# Side-chain swaps in a minibinder against ribosomal protein uL1

The target is large ribosomal subunit protein uL1 from Metallosphaera sedula.

Target sequence: MIVPKEKIEEAVKQALSKENNPKRGFTQSVELIIAFKDVDMKRGDIKLREAIVLPKPPSKPRNVLVVPSLEQMESAKRAEPNVILSKEELQKLQGAKRAVKKLASKNQWFLIAQDSMSLAGRILGPSLGPRGKFPTPLPSSSDVSEYILRYKRSTLVKTKDQPQTQTFVGTEDQPSGDLAENVFAVLNSIEGKIKGPAYIKAIYVKTSMGKPVQINLK

Starting binder: SDAEELQREIEKYKRLGQPVEVVRLYFFKLIVLADDPERFARTKADAERYVREENDPEAIQNFRALMGYL

A model of the two together, with the target as the first chain:
């Protein structure tokens, strides 16, 4: 049985409490941690890399870099991504290693027109690859605004070299019920991708600098 | 170089059993090798062998799609 939203919200409230989340000078992310047991990462027992649209958007949108086609440019601008680059502006980044690394680190999503995918691979790929990021092709349609808006509220669930995930689910200034909905959506989306609930050791919620609070699975 | 750095990441993700990531890194490596036909061909053959031997459905799908951009 998937975790009830009420149990998730209880943990979220505790993670946001003053006991577990001392006041900071900035708005913290809320993170979901899933720890697995009885798995061999080298054998590939857990392979997660899923983009999930959060049902309740974070107070600050995720940073999306877009390289639209000429036909897509106006609709891409309407979505107000963090960075828009024309194909020509992307080409001008050839050899600008510091600027490219900054773009790769500052943006969570890279949405690229299909006719620019090869160029994006050449210019951005050496910086994206080591960071575990990848250019995602835009659909062929001339209107990409809604596609971009979905990524502004999407999170990535992925495993790396440890048997766990740490996933962004929102910001501490959101209602605990909204954060609980986001956690619930992430847990539901990966349920079919894991071998079963027996491989879950523990599930925690925390703010970036806060103390982790375990979600009561009973 | 970029190609050597990408090859180190390829080997890392092979050891981690992450075939979709390996395919994505091969895509980047092939692109940076576009002007070196011999290394490009060798890398492409390595990638095709990896995809065939790993036989992961998601990695196969990703590889097929990505090769279309080359």
């Amino acid at each position: 049985m998937i975790v009830p939203k009420e149990k998730i919200e209880e943990a979220v409230k505790q993670a946001l409490s003053k006991e577990n989340n001392p006041k900071r000078g900035f708005t913290q992310s809320v993170e979901l941690i899933i720890a697995f047991k009885d798995v061999d990462m080298k054998r590939g027992d857990i392979k997660l890399r899923e983009a999930i649209v959060l049902p309740k958007p974070p107070s600050k949108p995720r940073n999306v870099l877009v390289v639209p086609s000429l036909e897509q440019m106006e609709s891409a601008k309407r979505a107000e991504p963090n960075v828009i680059l024309s194909k020509e502006e992307l080409q001008k980044l050839q050899g600008a290693k510091r600027a490219v690394k900054k773009l790769a680190s500052k943006n969570q999503w890279f949405l690229i027109a299909q006719d620019s995918m090869s160029l994006a691979g050449r210019i951005l790929g050496p910086s994206l690859g080591p960071r575990g990021k990848f250019p995602t092709p835009l659909p062929s349609s001339s209107d990409v605004s809604e596609y971009i808006l979905r990524y502004k509220r999407s999170t990535l669930v992925k495993t790396k070299d440890q048997p766990q995930t740490q996933t962004f689910v929102g910001t501490e200034d959101q209602p605990s019920g909204d954060l609980a909905e986001n956690v619930f959506a992430v847990l539901n989306s990966i349920e079919g991708k894991i071998k079963g609930p027996a491989y879950i050791k523990a599930i925690y919620v925390k703010t970036s600098m806060g103390k982790p609070v375990q979600i009561n699975l009973k | 170089s970029d190609a050597e750095e990408l090859q180190r990441e390829i080997e890392k993700y092979k050891r981690l059993g992450q075939p979709v990531e390996v395919v994505r890194l091969y895509f980047f490596k092939l692109i940076v090798l576009a002007d070196d036909p011999e290394r490009f061909a060798r890398t492409k053959a390595d990638a095709e062998r990896y995809v065939r031997e790993e036989n992961d459905p998601e990695a196969i799908q990703n590889f097929r799609a990505l090769m279309g951009y080359l």

Every structure and outcome here is computed, and none comes from measurement.

## 1. p.Leu16Gln/p.Arg24Glu

The prediction for p.Leu16Gln/p.Arg24Glu is a probable gain in affinity over the starting design. In the binder's second helix, Arg24 lies close to the like charge of target Arg49. Glu24 forms a salt bridge there and still rests against target Phe134. In the first helix, Gln16 meets target Asp161, as leucine does. Turning repulsion into attraction plausibly explains the gain, although neither swap is tested alone. This variant becomes the parent, on which further swaps are made.

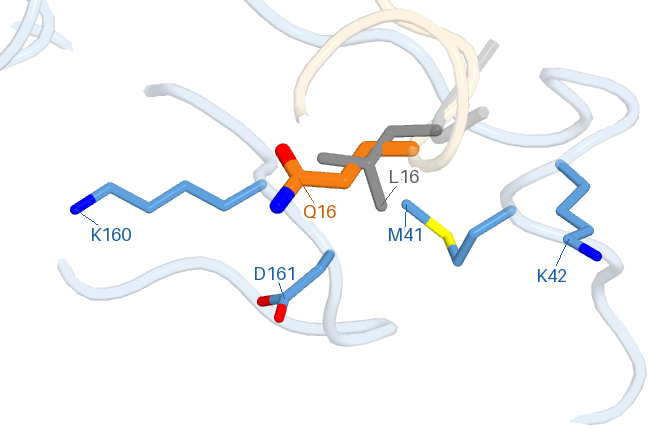
The p.Leu16Gln swap, with the old side chain gray, the new one orange, and target Met41, Lys42, Lys160 and Asp161 blue. These views use one predicted model apiece and draw its polar contacts as dashes; a bond that most other predictions lack is treated as absent in the text.

## 2. p.Asp56Val/p.Tyr69Trp

For p.Asp56Val/p.Tyr69Trp, predicted binding is sharply down. The parent's loop residue Asp56 pairs with target Lys47, while Tyr69, in the binder's fourth helix, lies against target Gln114 and Met117. The variant cannot be placed reliably on the target. Valine cannot form a salt bridge and tryptophan may be too bulky, so either swap could be responsible.

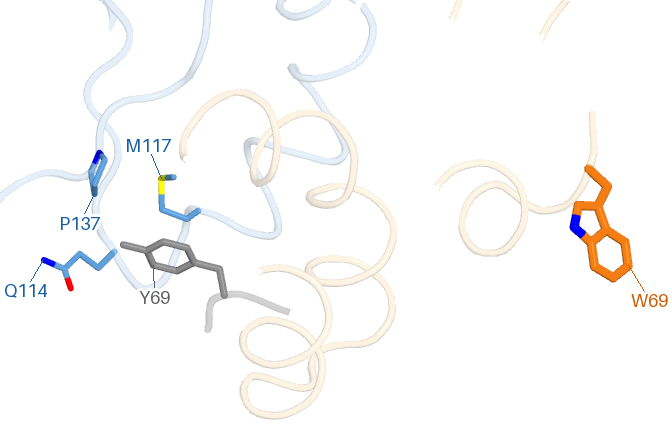
The p.Tyr69Trp swap overlaid on the parent's pose, with target Gln114, Met117 and Pro137.

## 3. p.Tyr69Leu

Compared with the parent, p.Tyr69Leu is predicted to bind far worse. Tyrosine's packing against target Gln114 and Met117 gives way to a backbone hydrogen bond with target Ser118, and binder Phe28 loses touch with target Leu128. A shorter, branched side chain apparently cannot cover the surface that the phenol ring reaches. The parent keeps Tyr69.

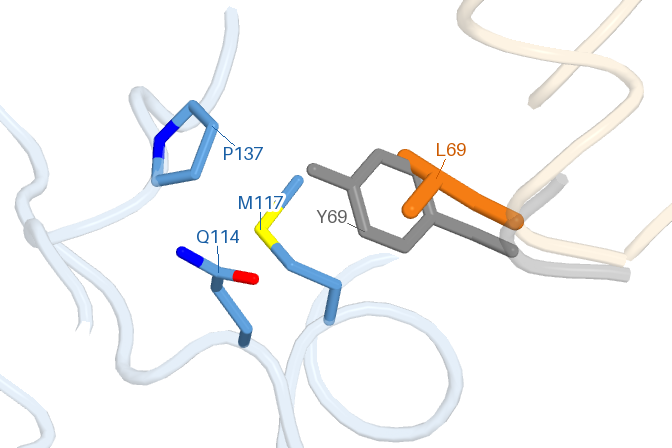
The p.Tyr69Leu swap beside target Gln114, Met117 and Pro137.

## 4. p.Glu5Arg

The p.Glu5Arg swap probably makes no real difference to computed affinity. Glu5, in the binder's first helix, has no lasting contact with the target, and arginine only grazes target Pro126. Charge seems to matter little at this fringe position, and the swap is dropped.

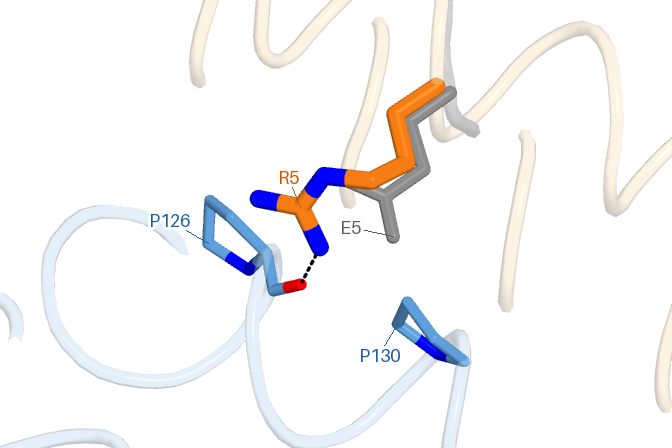
The p.Glu5Arg swap with target Pro126 and Pro130.

## 5. p.Leu6Ile/p.Glu24Ile

With p.Leu6Ile/p.Glu24Ile, modelled binding falls steeply. The parent's Leu6 just brushes target Gly125 and Pro126, whereas its Glu24 bridges to target Arg49 and contacts Phe134. No dependable complex emerges for the variant. Loss of the salt bridge is the likelier cause, though a β-branched isoleucine could also disturb the first helix.

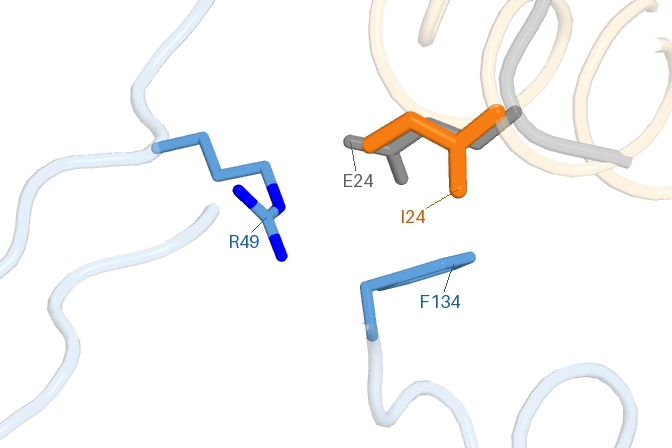
The p.Glu24Ile swap with target Arg49 and Phe134.

## 6. p.Tyr69Lys

Set against the parent, p.Tyr69Lys is judged far worse in predicted binding. Its position on the target is too uncertain to assign contacts. Lysine is long, but flexible and charged, and presumably cannot replace the flat ring that lies against target Gln114 and Met117.

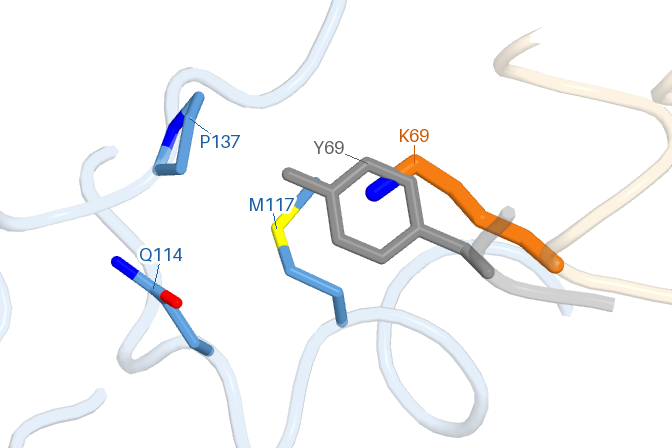
The p.Tyr69Lys swap with target Gln114, Met117 and Pro137.

## 7. p.Tyr13His/p.Asp56Glu

The prediction for p.Tyr13His/p.Asp56Glu is a probable loss in affinity. Tyr13, in the binder's first helix, lightly touches target Gly132 and Lys158, while histidine holds no steady contact. Binder Glu56 preserves aspartate's salt bridge to target Lys47. These small changes do not clearly explain the loss, and neither swap is kept.

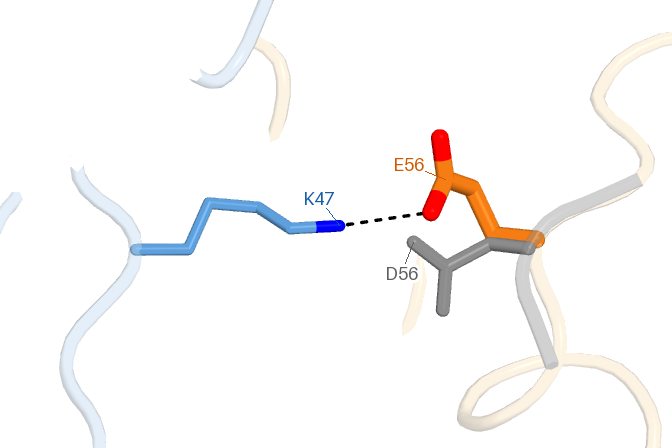
The p.Asp56Glu swap with target Lys47.

## 8. p.Leu6Phe/p.Asn62Lys

For p.Leu6Phe/p.Asn62Lys, predicted binding is up. Binder Phe6 settles onto target Gly125 and Pro126, which leucine hardly reaches. Glycine's exposed backbone and proline's ring make a suitable seat for an aromatic group.

In the binder's fourth helix, Asn62 has no steady partner, but Lys62 reaches target Phe134, at the price of approaching the positive charge of target Arg49. Added packing from either swap may outweigh that repulsion and the contacts lost by binder Glu9 and Gln18. This variant becomes the parent.

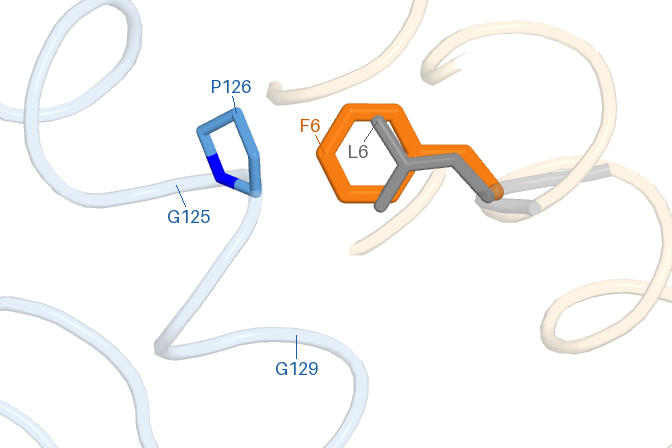
The p.Leu6Phe swap with target Gly125, Pro126 and Gly129.

## 9. p.Glu5Arg

Against the new parent, p.Glu5Arg is judged about equivalent in modelled binding. Glutamate now skims target Pro130, and arginine finds no regular partner. The position again looks peripheral, and the binder retains Glu5.

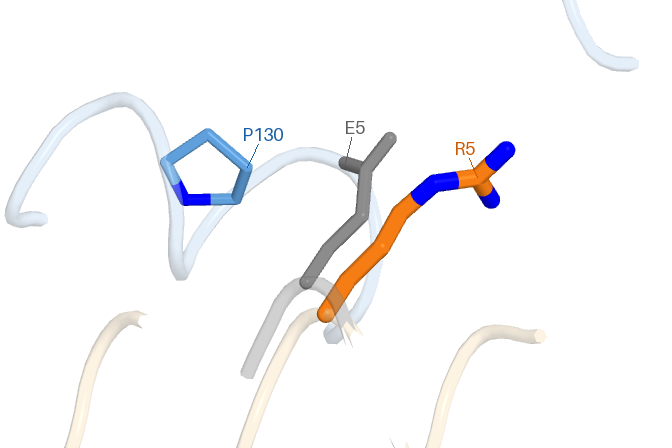
The p.Glu5Arg swap with target Pro130.

## 10. p.Phe6Leu/p.Gln16Leu

The p.Phe6Leu/p.Gln16Leu variant, which restores two starting residues, is expected to lose affinity. Binder Leu6 makes only glancing contact with target Gly125 and Pro126, while position 16 meets target Asp161 either way. Reduced packing at position 6 is the simplest reading and agrees with variant 8, but placing leucine beside a carboxylate may also cost something. The parent keeps Phe6 and Gln16.

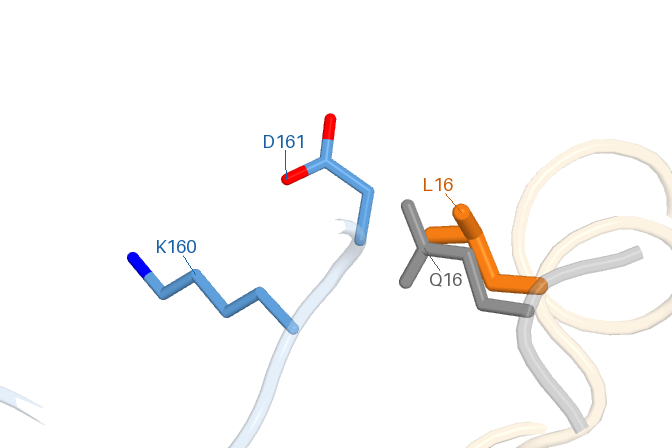
The p.Gln16Leu swap with target Lys160 and Asp161.

## 11. p.Asp2Gln/p.Glu21Asp

With p.Asp2Gln/p.Glu21Asp, computed binding is flat. Near the binder's N-terminus, Gln2 rests on target Pro126 just as aspartate does. In the second helix, the shorter Asp21 gives up packing against target Arg49 and Lys158 but keeps the salt bridges to them. Charge may therefore matter more than length at position 21. The parent is unchanged.

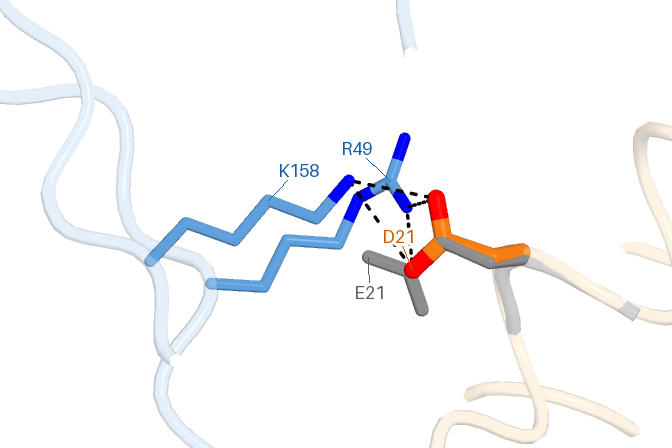
The p.Glu21Asp swap with target Arg49 and Lys158.

## 12. p.Gln16Arg

Compared with the parent, p.Gln16Arg is predicted to bind about equally well. Arginine maintains the contact with target Asp161 and adds a salt bridge to it. The cost of desolvating the charges and ordering a long side chain may cancel that attraction. The swap is not carried forward.

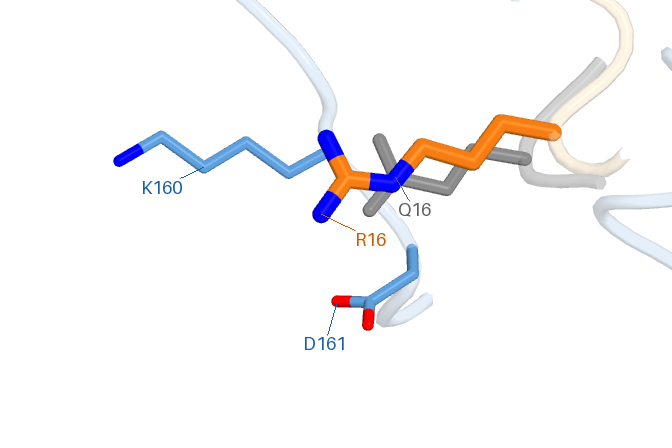
The p.Gln16Arg swap with target Lys160 and Asp161.

## 13. p.Glu54Trp

The prediction for p.Glu54Trp is probably no real change in affinity. At this site in the binder's third helix, neither residue engages the target consistently. A large aromatic group seems to add nothing without a surface to meet, and the parent keeps Glu54.

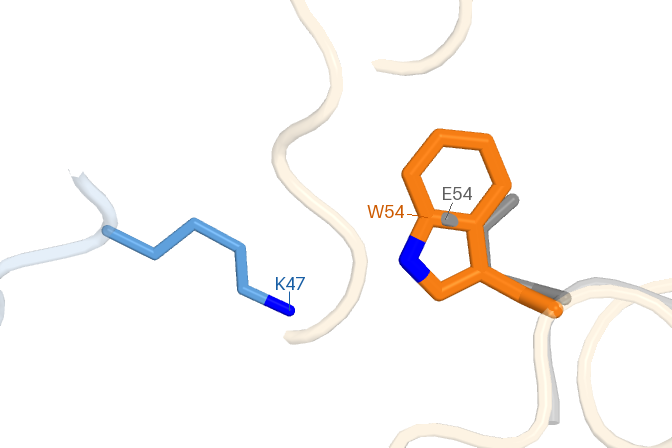
The p.Glu54Trp swap with target Lys47.

## 14. p.Glu24Lys/p.Glu54Tyr

For p.Glu24Lys/p.Glu54Tyr, predicted binding is down by a wide margin, and no trustworthy bound arrangement is found. Binder position 54 lacks steady contacts and tolerates tryptophan, so suspicion falls on Lys24, which replaces a salt bridge to target Arg49 with a like charge. The starting binder does dock with Arg24, however, so context may matter, including binder Lys62, now also near target Arg49.

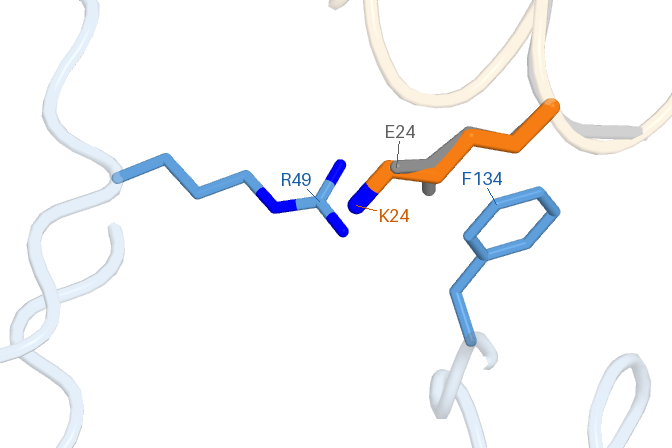
The p.Glu24Lys swap overlaid on the parent's pose, with target Arg49 and Phe134.

## 15. p.Ile31Ala

Set against the parent, p.Ile31Ala is judged better in predicted binding. Ile31, in the binder's second helix, contacts target Ser118, Gly121 and Arg122, with a backbone hydrogen bond to the last. Alanine retains only the packing against Gly121 and Arg122, but binder Phe27 now reaches target Met117, and binder Val32 meets target Pro126. The smaller, helix-favoring residue may let its neighbors sit closer to the target. This variant becomes the parent.

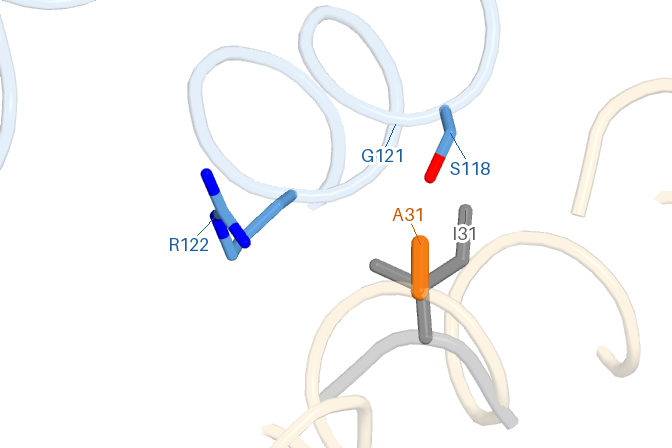
The p.Ile31Ala swap with target Ser118, Gly121 and Arg122.

## 16. p.Ala34Asp

The prediction for p.Ala34Asp is a large loss in affinity. Ala34, in the loop after the binder's second helix, only grazes target Arg122. Although aspartate could in principle pair with that arginine, the variant yields no reliable complex. The contacts leave this loss unexplained, and the swap is dropped.

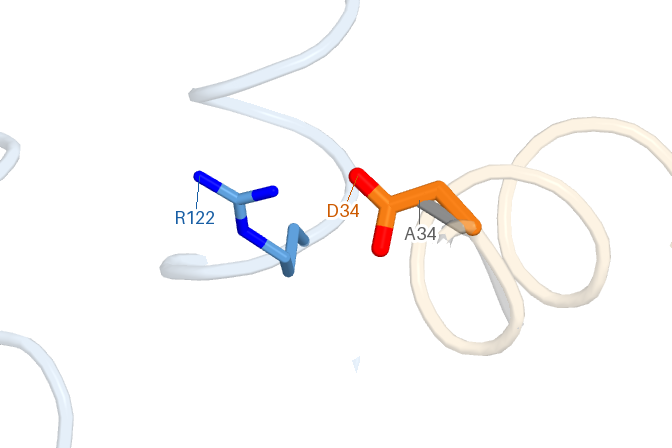
The p.Ala34Asp swap overlaid on the parent's pose, with target Arg122.

## What the target asks of a binder

The best design overall is variant 15, carrying p.Leu6Phe/p.Leu16Gln/p.Arg24Glu/p.Ile31Ala/p.Asn62Lys. It is predicted to bind far better than the starting design, with a confidently modelled interface.

Final binder: SDAEEFQREIEKYKRQGQPVEVVELYFFKLAVLADDPERFARTKADAERYVREENDPEAIQKFRALMGYL

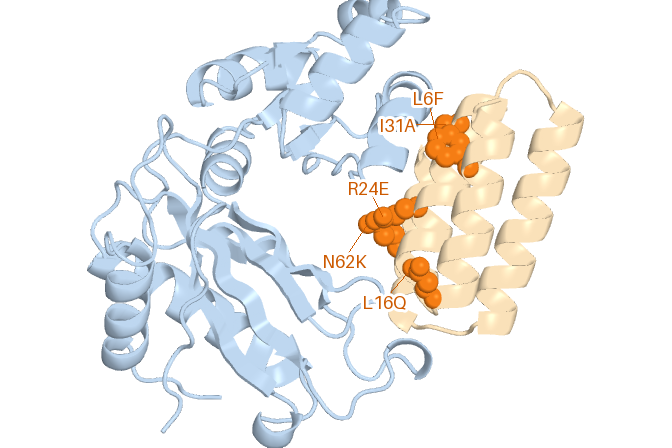
The final complex, with the target pale blue, the binder pale orange, and side chains that differ from the start as orange spheres.

The predictions favor a binder that lays aromatic and nonpolar side chains across the target surface from Met117 to Pro137. Binder Phe28 sits at the center, over target Gly121, Gly125, Leu128, Gly129, Phe134 and Pro135. Binder Phe27 and Leu66 also meet target Phe134, although none of these three binder residues is varied.

Around this core, single swaps support tyrosine at binder position 69 and the small alanine at 31. Paired swaps suggest phenylalanine at 6, against target Gly125 and Pro126, and glutamate at 24, facing target Arg49. Acidic residues at binder positions 21 and 56 supply further salt bridges to target Arg49 and Lys47, respectively. The binder's Gln16 and Lys62 each arrive with another swap, so their own contributions remain uncertain.

The predictions disfavor leucine or lysine at binder position 69, aspartate at 34, and probably a nonpolar or positive residue at 24. They show no benefit from reversing the charge at 5, adding bulk at 54, or gaining a salt bridge at 16.